Student: What is the target?

Tutor: It is a bacterial protein of the DUF1877 family, possibly a single domain of it. The site combines helical surfaces with neighbouring loops, and the binder is a nanobody.

Student: Here is the target sequence: MGIYCLFRPTKEEEAEKIRQNPDLTASLFYISPEIVRDDVYSIEKAWDNLHLLLTGEYTGIYCDNPGETPLEKAIMGGEEIGEALDYGPPRWLTPSEVVEILNVLSEISEKDLAKRVNDAFLAMTDLSYRNEKDVISYLTWAFTTMRDYYKLAADNAQGMLIMLS

And here is the starting nanobody: QVQLVESGGGSVQAGGSLRLSCAASGYTDSISLMAWFRQAPGKGDERVAVIKTSNGRTNYADSVKGRFTISQDNAKNTVYLQMNSLKPEDTALYYCASTSFKNGEWTFGNWGQGTQVTVSS

Which residues make up the site?

Tutor: One stretch of the target runs from L52 to Y58, with N65 nearby, and another lies between K115 and T125. Numbering is sequential along each chain and follows no antibody scheme. All structures and outcomes here are computed predictions, and none is a measurement.

Student: Each variant builds on the best design so far, the parent sequence. What does L33→F do in CDR1?

Tutor: It is predicted to boost binding greatly. Leucine rests against the target's Y58 and M124, and phenylalanine keeps both while also reaching G56. The broader ring probably covers this largely nonpolar patch better, although the binder's R47 loses hold of target T125. F33 joins the parent sequence.

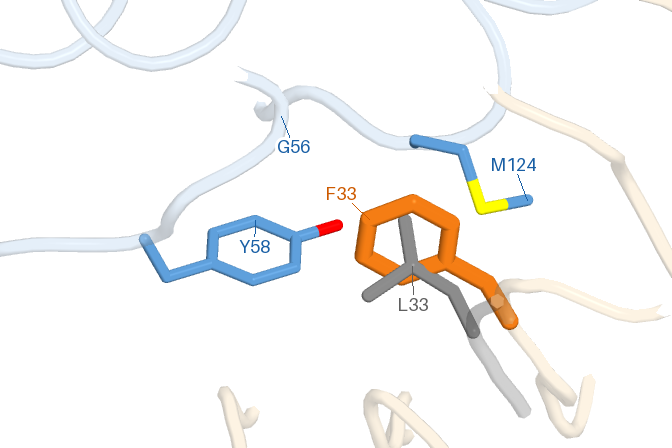
L33→F is shown by target G56, Y58 and M124, with the old side chain gray, the new one orange and target residues blue. Here and below, any dashes link polar atoms that lie close in one sampled model; the discussion ignores those that don't recur across predictions.

Student: What about R57→Y in CDR2?

Tutor: Predicted affinity is much lower. The binder's arginine forms a salt bridge with target E57 and lies against N65. Tyrosine meets target Y58, T59 and G60 instead, and the binder's N55 loses its hydrogen bond to E57. Leaving that acid with fewer partners is a likely cost, so R57 stays.

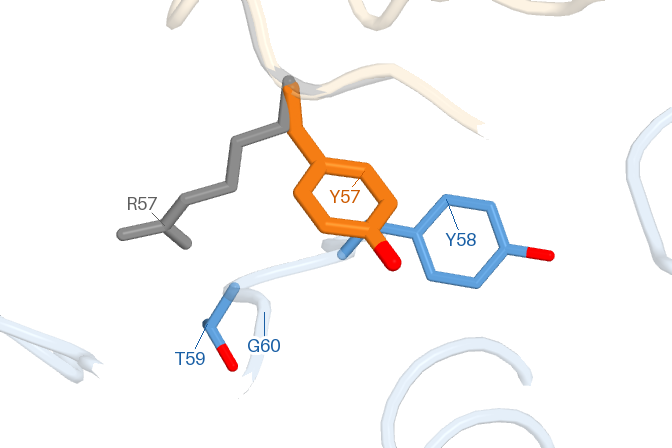
R57→Y appears with target Y58, T59 and G60, the old binder overlaid on the new pose.

Student: And F108→V in CDR3?

Tutor: That is expected to hurt, and the parent sequence stands. Phenylalanine spans the target's D119, A120 and A123, while the shorter, branched valine reaches only A120. One substitution cannot tell us whether lost coverage or valine's shape is responsible.

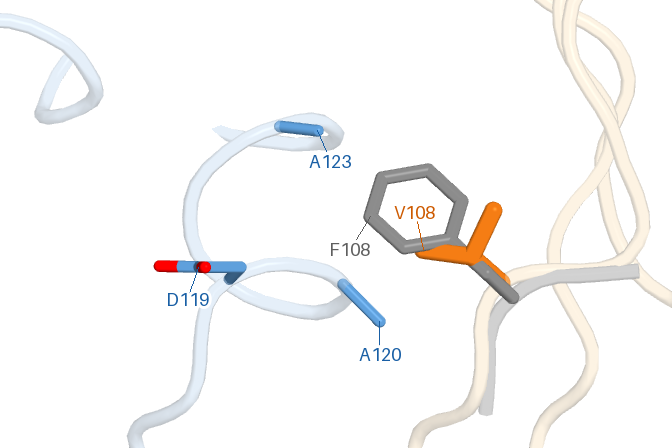
F108→V is drawn beside target D119, A120 and A123.

Student: How does R57→L fare?

Tutor: It is predicted to diminish binding sharply, so it is dropped. Leucine leans on target Y58 but has no charge to pair with E57, and the hydrogen bond from binder N55 goes too. Nonpolar contact seems a poor exchange for those polar links.

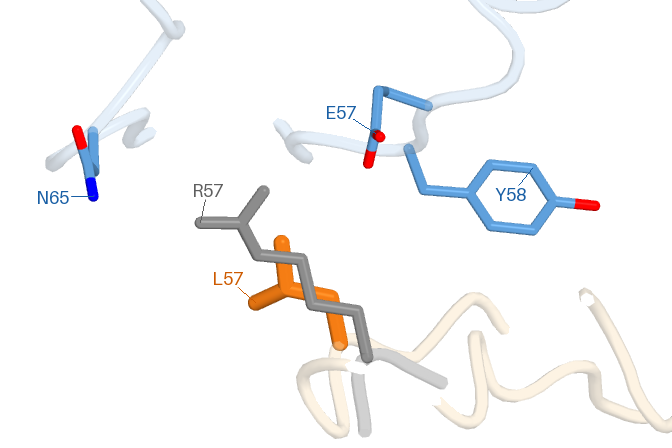
R57→L is shown with target E57, Y58 and N65.

Student: What happens with T99→S in CDR3?

Tutor: Predicted affinity falls a long way, and threonine stays. Threonine sits against target M124. Serine keeps that contact and even hydrogen-bonds to the backbone of A120, but the binder's F37 loses touch with M124. Threonine's methyl group may matter more in this nonpolar setting than an added hydrogen bond.

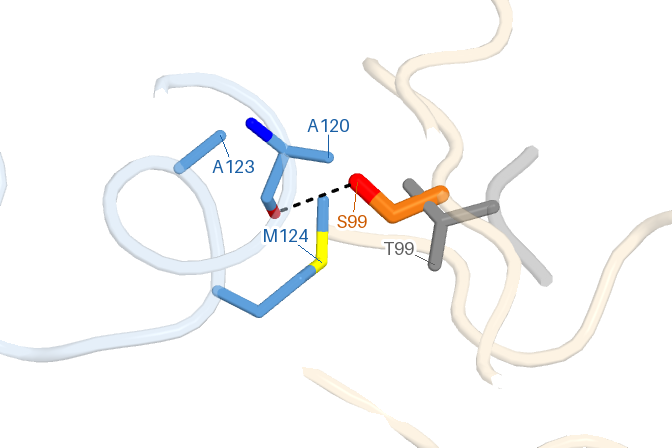
T99→S is drawn near target A120, A123 and M124.

Student: And W106→V, also in CDR3?

Tutor: It is expected to hurt badly and is set aside. Tryptophan nestles among the target's L52, G56, A120, F121 and M124, while its backbone hydrogen-bonds to N118. With valine, the binder cannot be placed reliably, so there are no new contacts to read. Valine is presumably too small for this pocket.

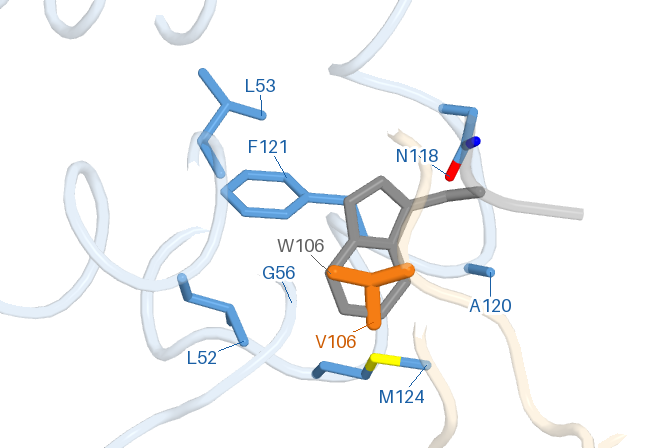
W106→V is shown with target L52, L53, G56, N118, A120, F121 and M124.

Student: What about the pair R57→I/F108→Y?

Tutor: Predicted affinity is far lower, and neither is kept. Isoleucine trades arginine's links to target E57 and N65 for contact with Y58. Tyrosine at 108 retains D119 but leaves A120 and A123. The lost salt bridge fits the earlier results, though the two effects cannot be separated here.

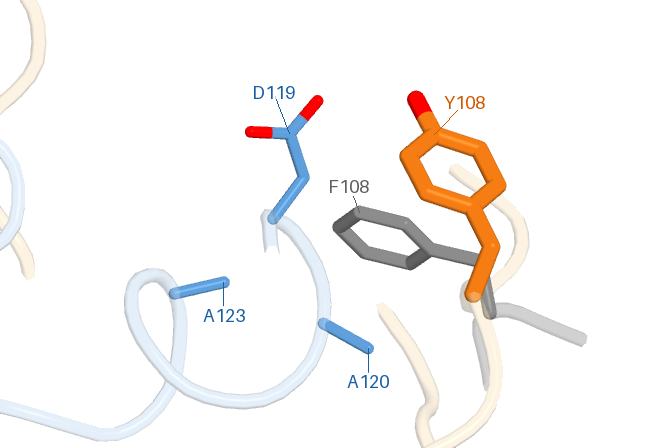
The F108→Y substitution is drawn with target D119, A120 and A123.

Student: And R57→A?

Tutor: It is predicted to diminish binding, though less severely than tyrosine or leucine there. Alanine gives up target E57 and N65 and only grazes Y58. Every replacement so far loses the salt bridge, which suggests the charge matters, and bulky uncharged groups may add a further penalty. Arginine remains.

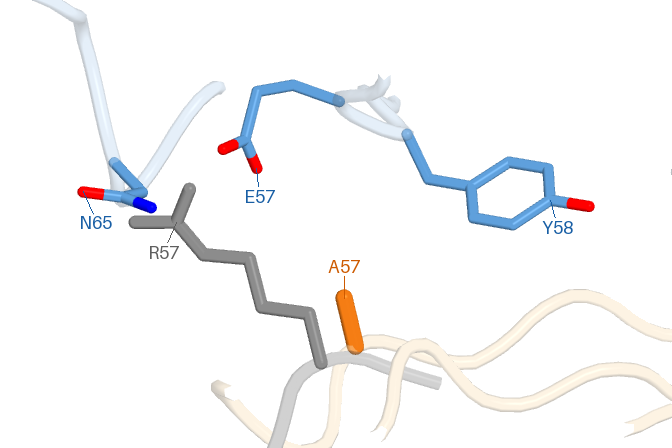
R57→A appears beside target E57, Y58 and N65.

Student: What does T107→L/F108→K do in CDR3?

Tutor: The pair is expected to hurt and is not adopted. Position 107 only brushes target A120 with either residue. Lysine at 108 keeps A120 but loses D119 and A123, forming no salt bridge with the aspartate. The binder's R57 also loses its bridge to E57, so the cause is hard to assign.

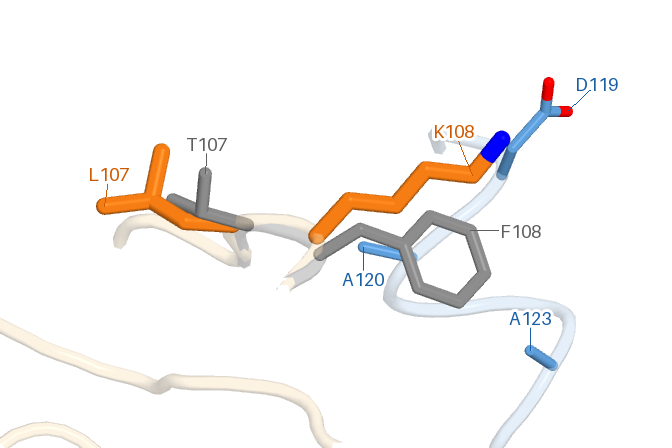
T107→L/F108→K is shown with target D119, A120 and A123.

Student: How about T107→G?

Tutor: Predicted affinity is lower, so the parent sequence is unchanged. Glycine, like threonine, has only marginal contact with target A120, but the neighbouring binder residue F108 slips off A123. Glycine might loosen the loop, although the contacts do not establish that.

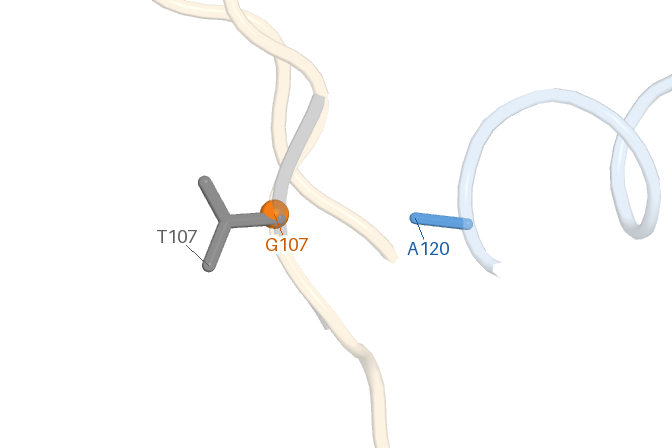
T107→G is drawn next to target A120.

Student: And G104→D, in the same loop?

Tutor: It is predicted to diminish binding greatly, and glycine stays. Glycine's backbone hydrogen-bonds to target R116, and aspartate replaces that with side-chain contact and a salt bridge. The charges match, but exposed salt bridges often contribute little, and the loop may need a backbone shape that glycine adopts more easily.

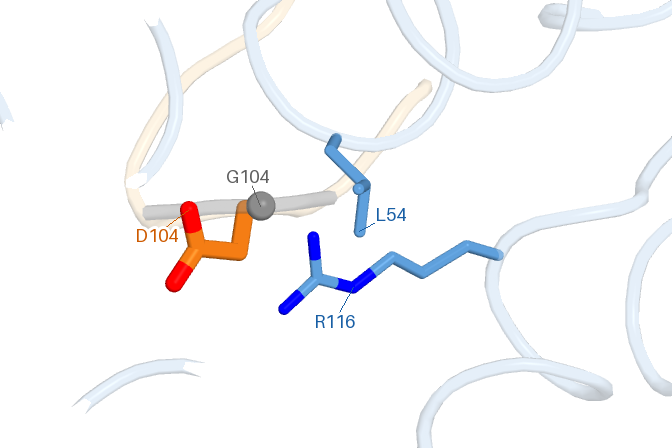
G104→D is shown with target L54 and R116.

Student: What happens with F101→T in CDR3?

Tutor: That is expected to hurt severely and is discarded. Phenylalanine lies over the target's T55 and G56, and with threonine the prediction gives no dependable arrangement of the complex. Glycine leaves its backbone exposed, which probably suits a flat ring better than a small polar group.

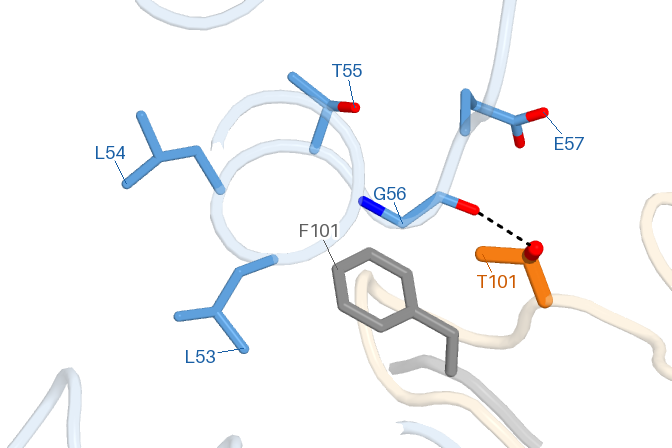
F101→T appears with target L53, L54, T55, G56 and E57.

Student: What about T107→L alone?

Tutor: Predicted affinity is lower, and it is not carried forward. Leucine skims target A120 just as threonine does, while the binder's framework residue R47 no longer rests against M124. The local contacts offer little explanation.

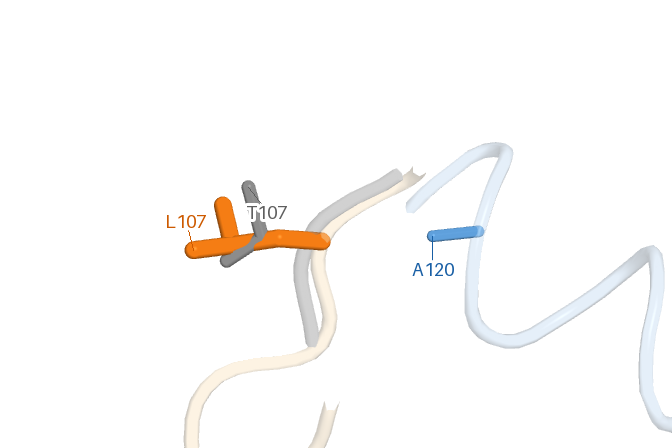
T107→L is drawn beside target A120.

Student: And F108→A?

Tutor: Predicted affinity is about the same, so the parent sequence keeps phenylalanine. Alanine loses target D119 and A123 and scarcely reaches A120, while binder W106 gains contact with L53 and a hydrogen bond to its backbone, which may compensate. The ring at 108 thus looks dispensable, and lost coverage alone does not explain the valine result.

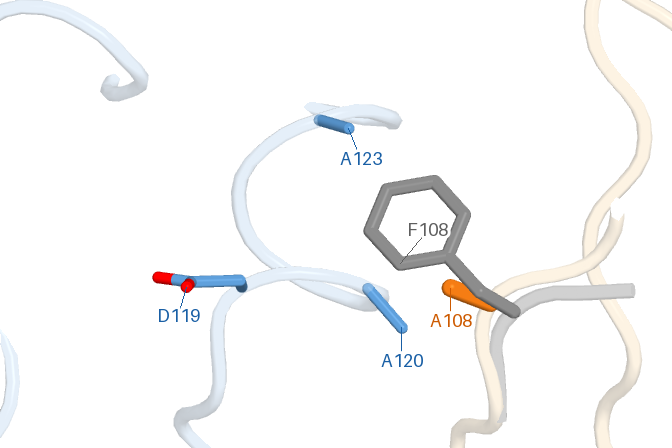
F108→A is shown with target D119, A120 and A123.

Student: How does T99→V/T107→L fare?

Tutor: It is expected to help, and both enter the parent sequence. Valine keeps threonine's contact with target M124, and leucine stays at the edge of A120. On the binder, V50 gains contact with M124 while A35, F37 and R47 lose it.

Since T107→L alone is predicted to hurt, the gain most likely comes from V99. Valine resembles threonine with a methyl in place of the hydroxyl. Together with the serine result, that suggests nonpolar bulk suits the spot beside M124.

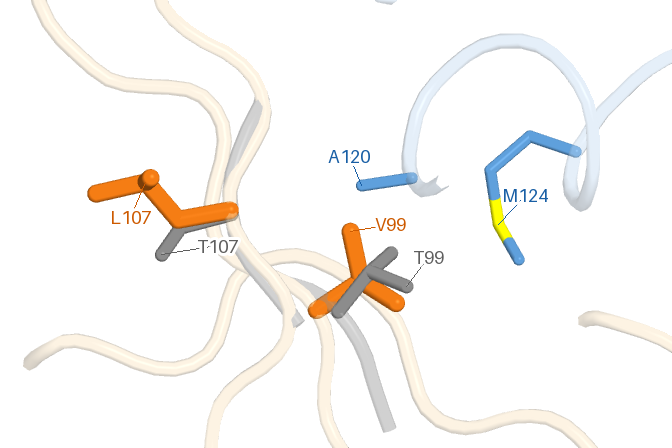
T99→V/T107→L is drawn with target A120 and M124.

Student: What about F33→Y/V50→P, in CDR1 and CDR2?

Tutor: Predicted binding is essentially unchanged, and neither is taken up. Both positions keep their contacts with target Y58 and M124. Tyrosine gains a hydrogen bond to the backbone of G56, while the binder's K52 loses its own bond there. These changes may cancel, but neither substitution is tested alone.

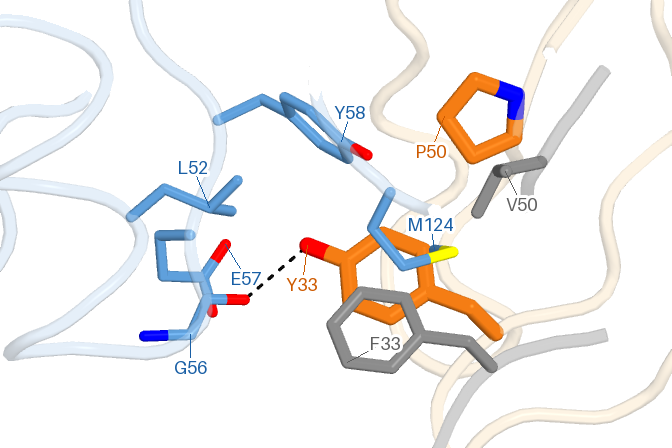
F33→Y/V50→P appears with target L52, G56, E57, Y58 and M124.

Student: And W106→F?

Tutor: It is predicted to boost binding, so F106 joins the parent sequence. Phenylalanine retains tryptophan's contacts with target L52, G56, A120, F121 and M124, along with the backbone hydrogen bond to N118. Binder R47 regains M124, while F33 leaves G56. The similar contacts do not settle the reason, but phenylalanine may fit more comfortably while still filling space that valine cannot.

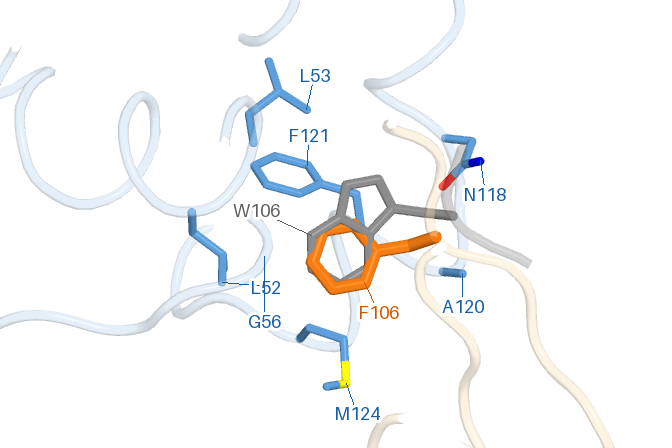
W106→F is shown with target L52, L53, G56, N118, A120, F121 and M124.

Student: What does N59→D do in CDR2?

Tutor: It makes no appreciable difference to predicted affinity, and asparagine stays. Both side chains lie against target Y58, and binder F33 regains G56. Aspartate has a similar shape and forms no salt bridge, so its charge seems to matter little here.

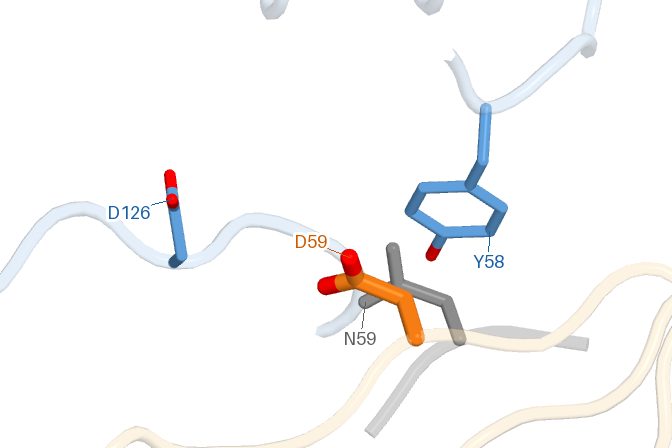
N59→D is drawn near target Y58 and D126.

Student: Which design comes out best overall?

Tutor: The one carrying L33→F/T99→V/W106→F/T107→L. Its predicted affinity is much higher than that of the starting nanobody, and its interface is modelled with confidence. Its sequence is: QVQLVESGGGSVQAGGSLRLSCAASGYTDSISFMAWFRQAPGKGDERVAVIKTSNGRTNYADSVKGRFTISQDNAKNTVYLQMNSLKPEDTALYYCASVSFKNGEFLFGNWGQGTQVTVSS

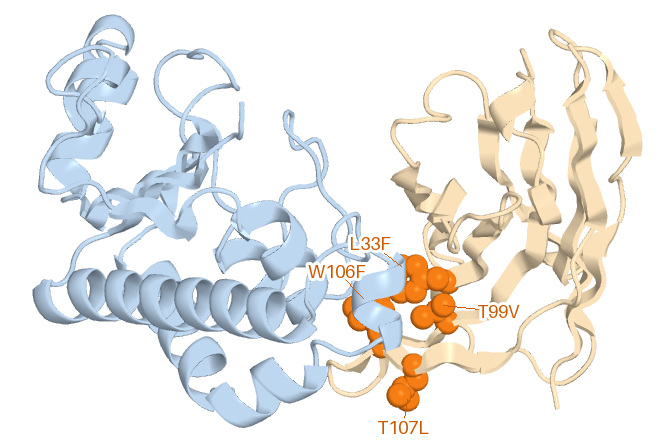
The whole final complex shows the target in pale blue, the binder in pale orange and the side chains that differ from the start as orange spheres.

Student: So what does this target want from a binder?

Tutor: The predictions favor nonpolar coverage around the target's M124 and G56. On the binder, that means an aromatic ring at 33 against Y58 and M124, valine at 99 beside M124, and phenylalanine at 101 over T55 and G56. At 106, in the pocket lined by L52, A120 and F121, they favor phenylalanine over tryptophan. They also favor arginine at 57, which joins binder K52 and N55 around target E57, and glycine at 104 by R116.

Position 59 tolerates aspartate, and 108 tolerates alanine but not valine. Leucine at 107 is carried along with no evidence that it helps. The predictions argue against small side chains at 101 or 106, serine at 99, aspartate at 104, glycine at 107 and uncharged replacements at 57, even where a substitution adds a hydrogen bond or salt bridge.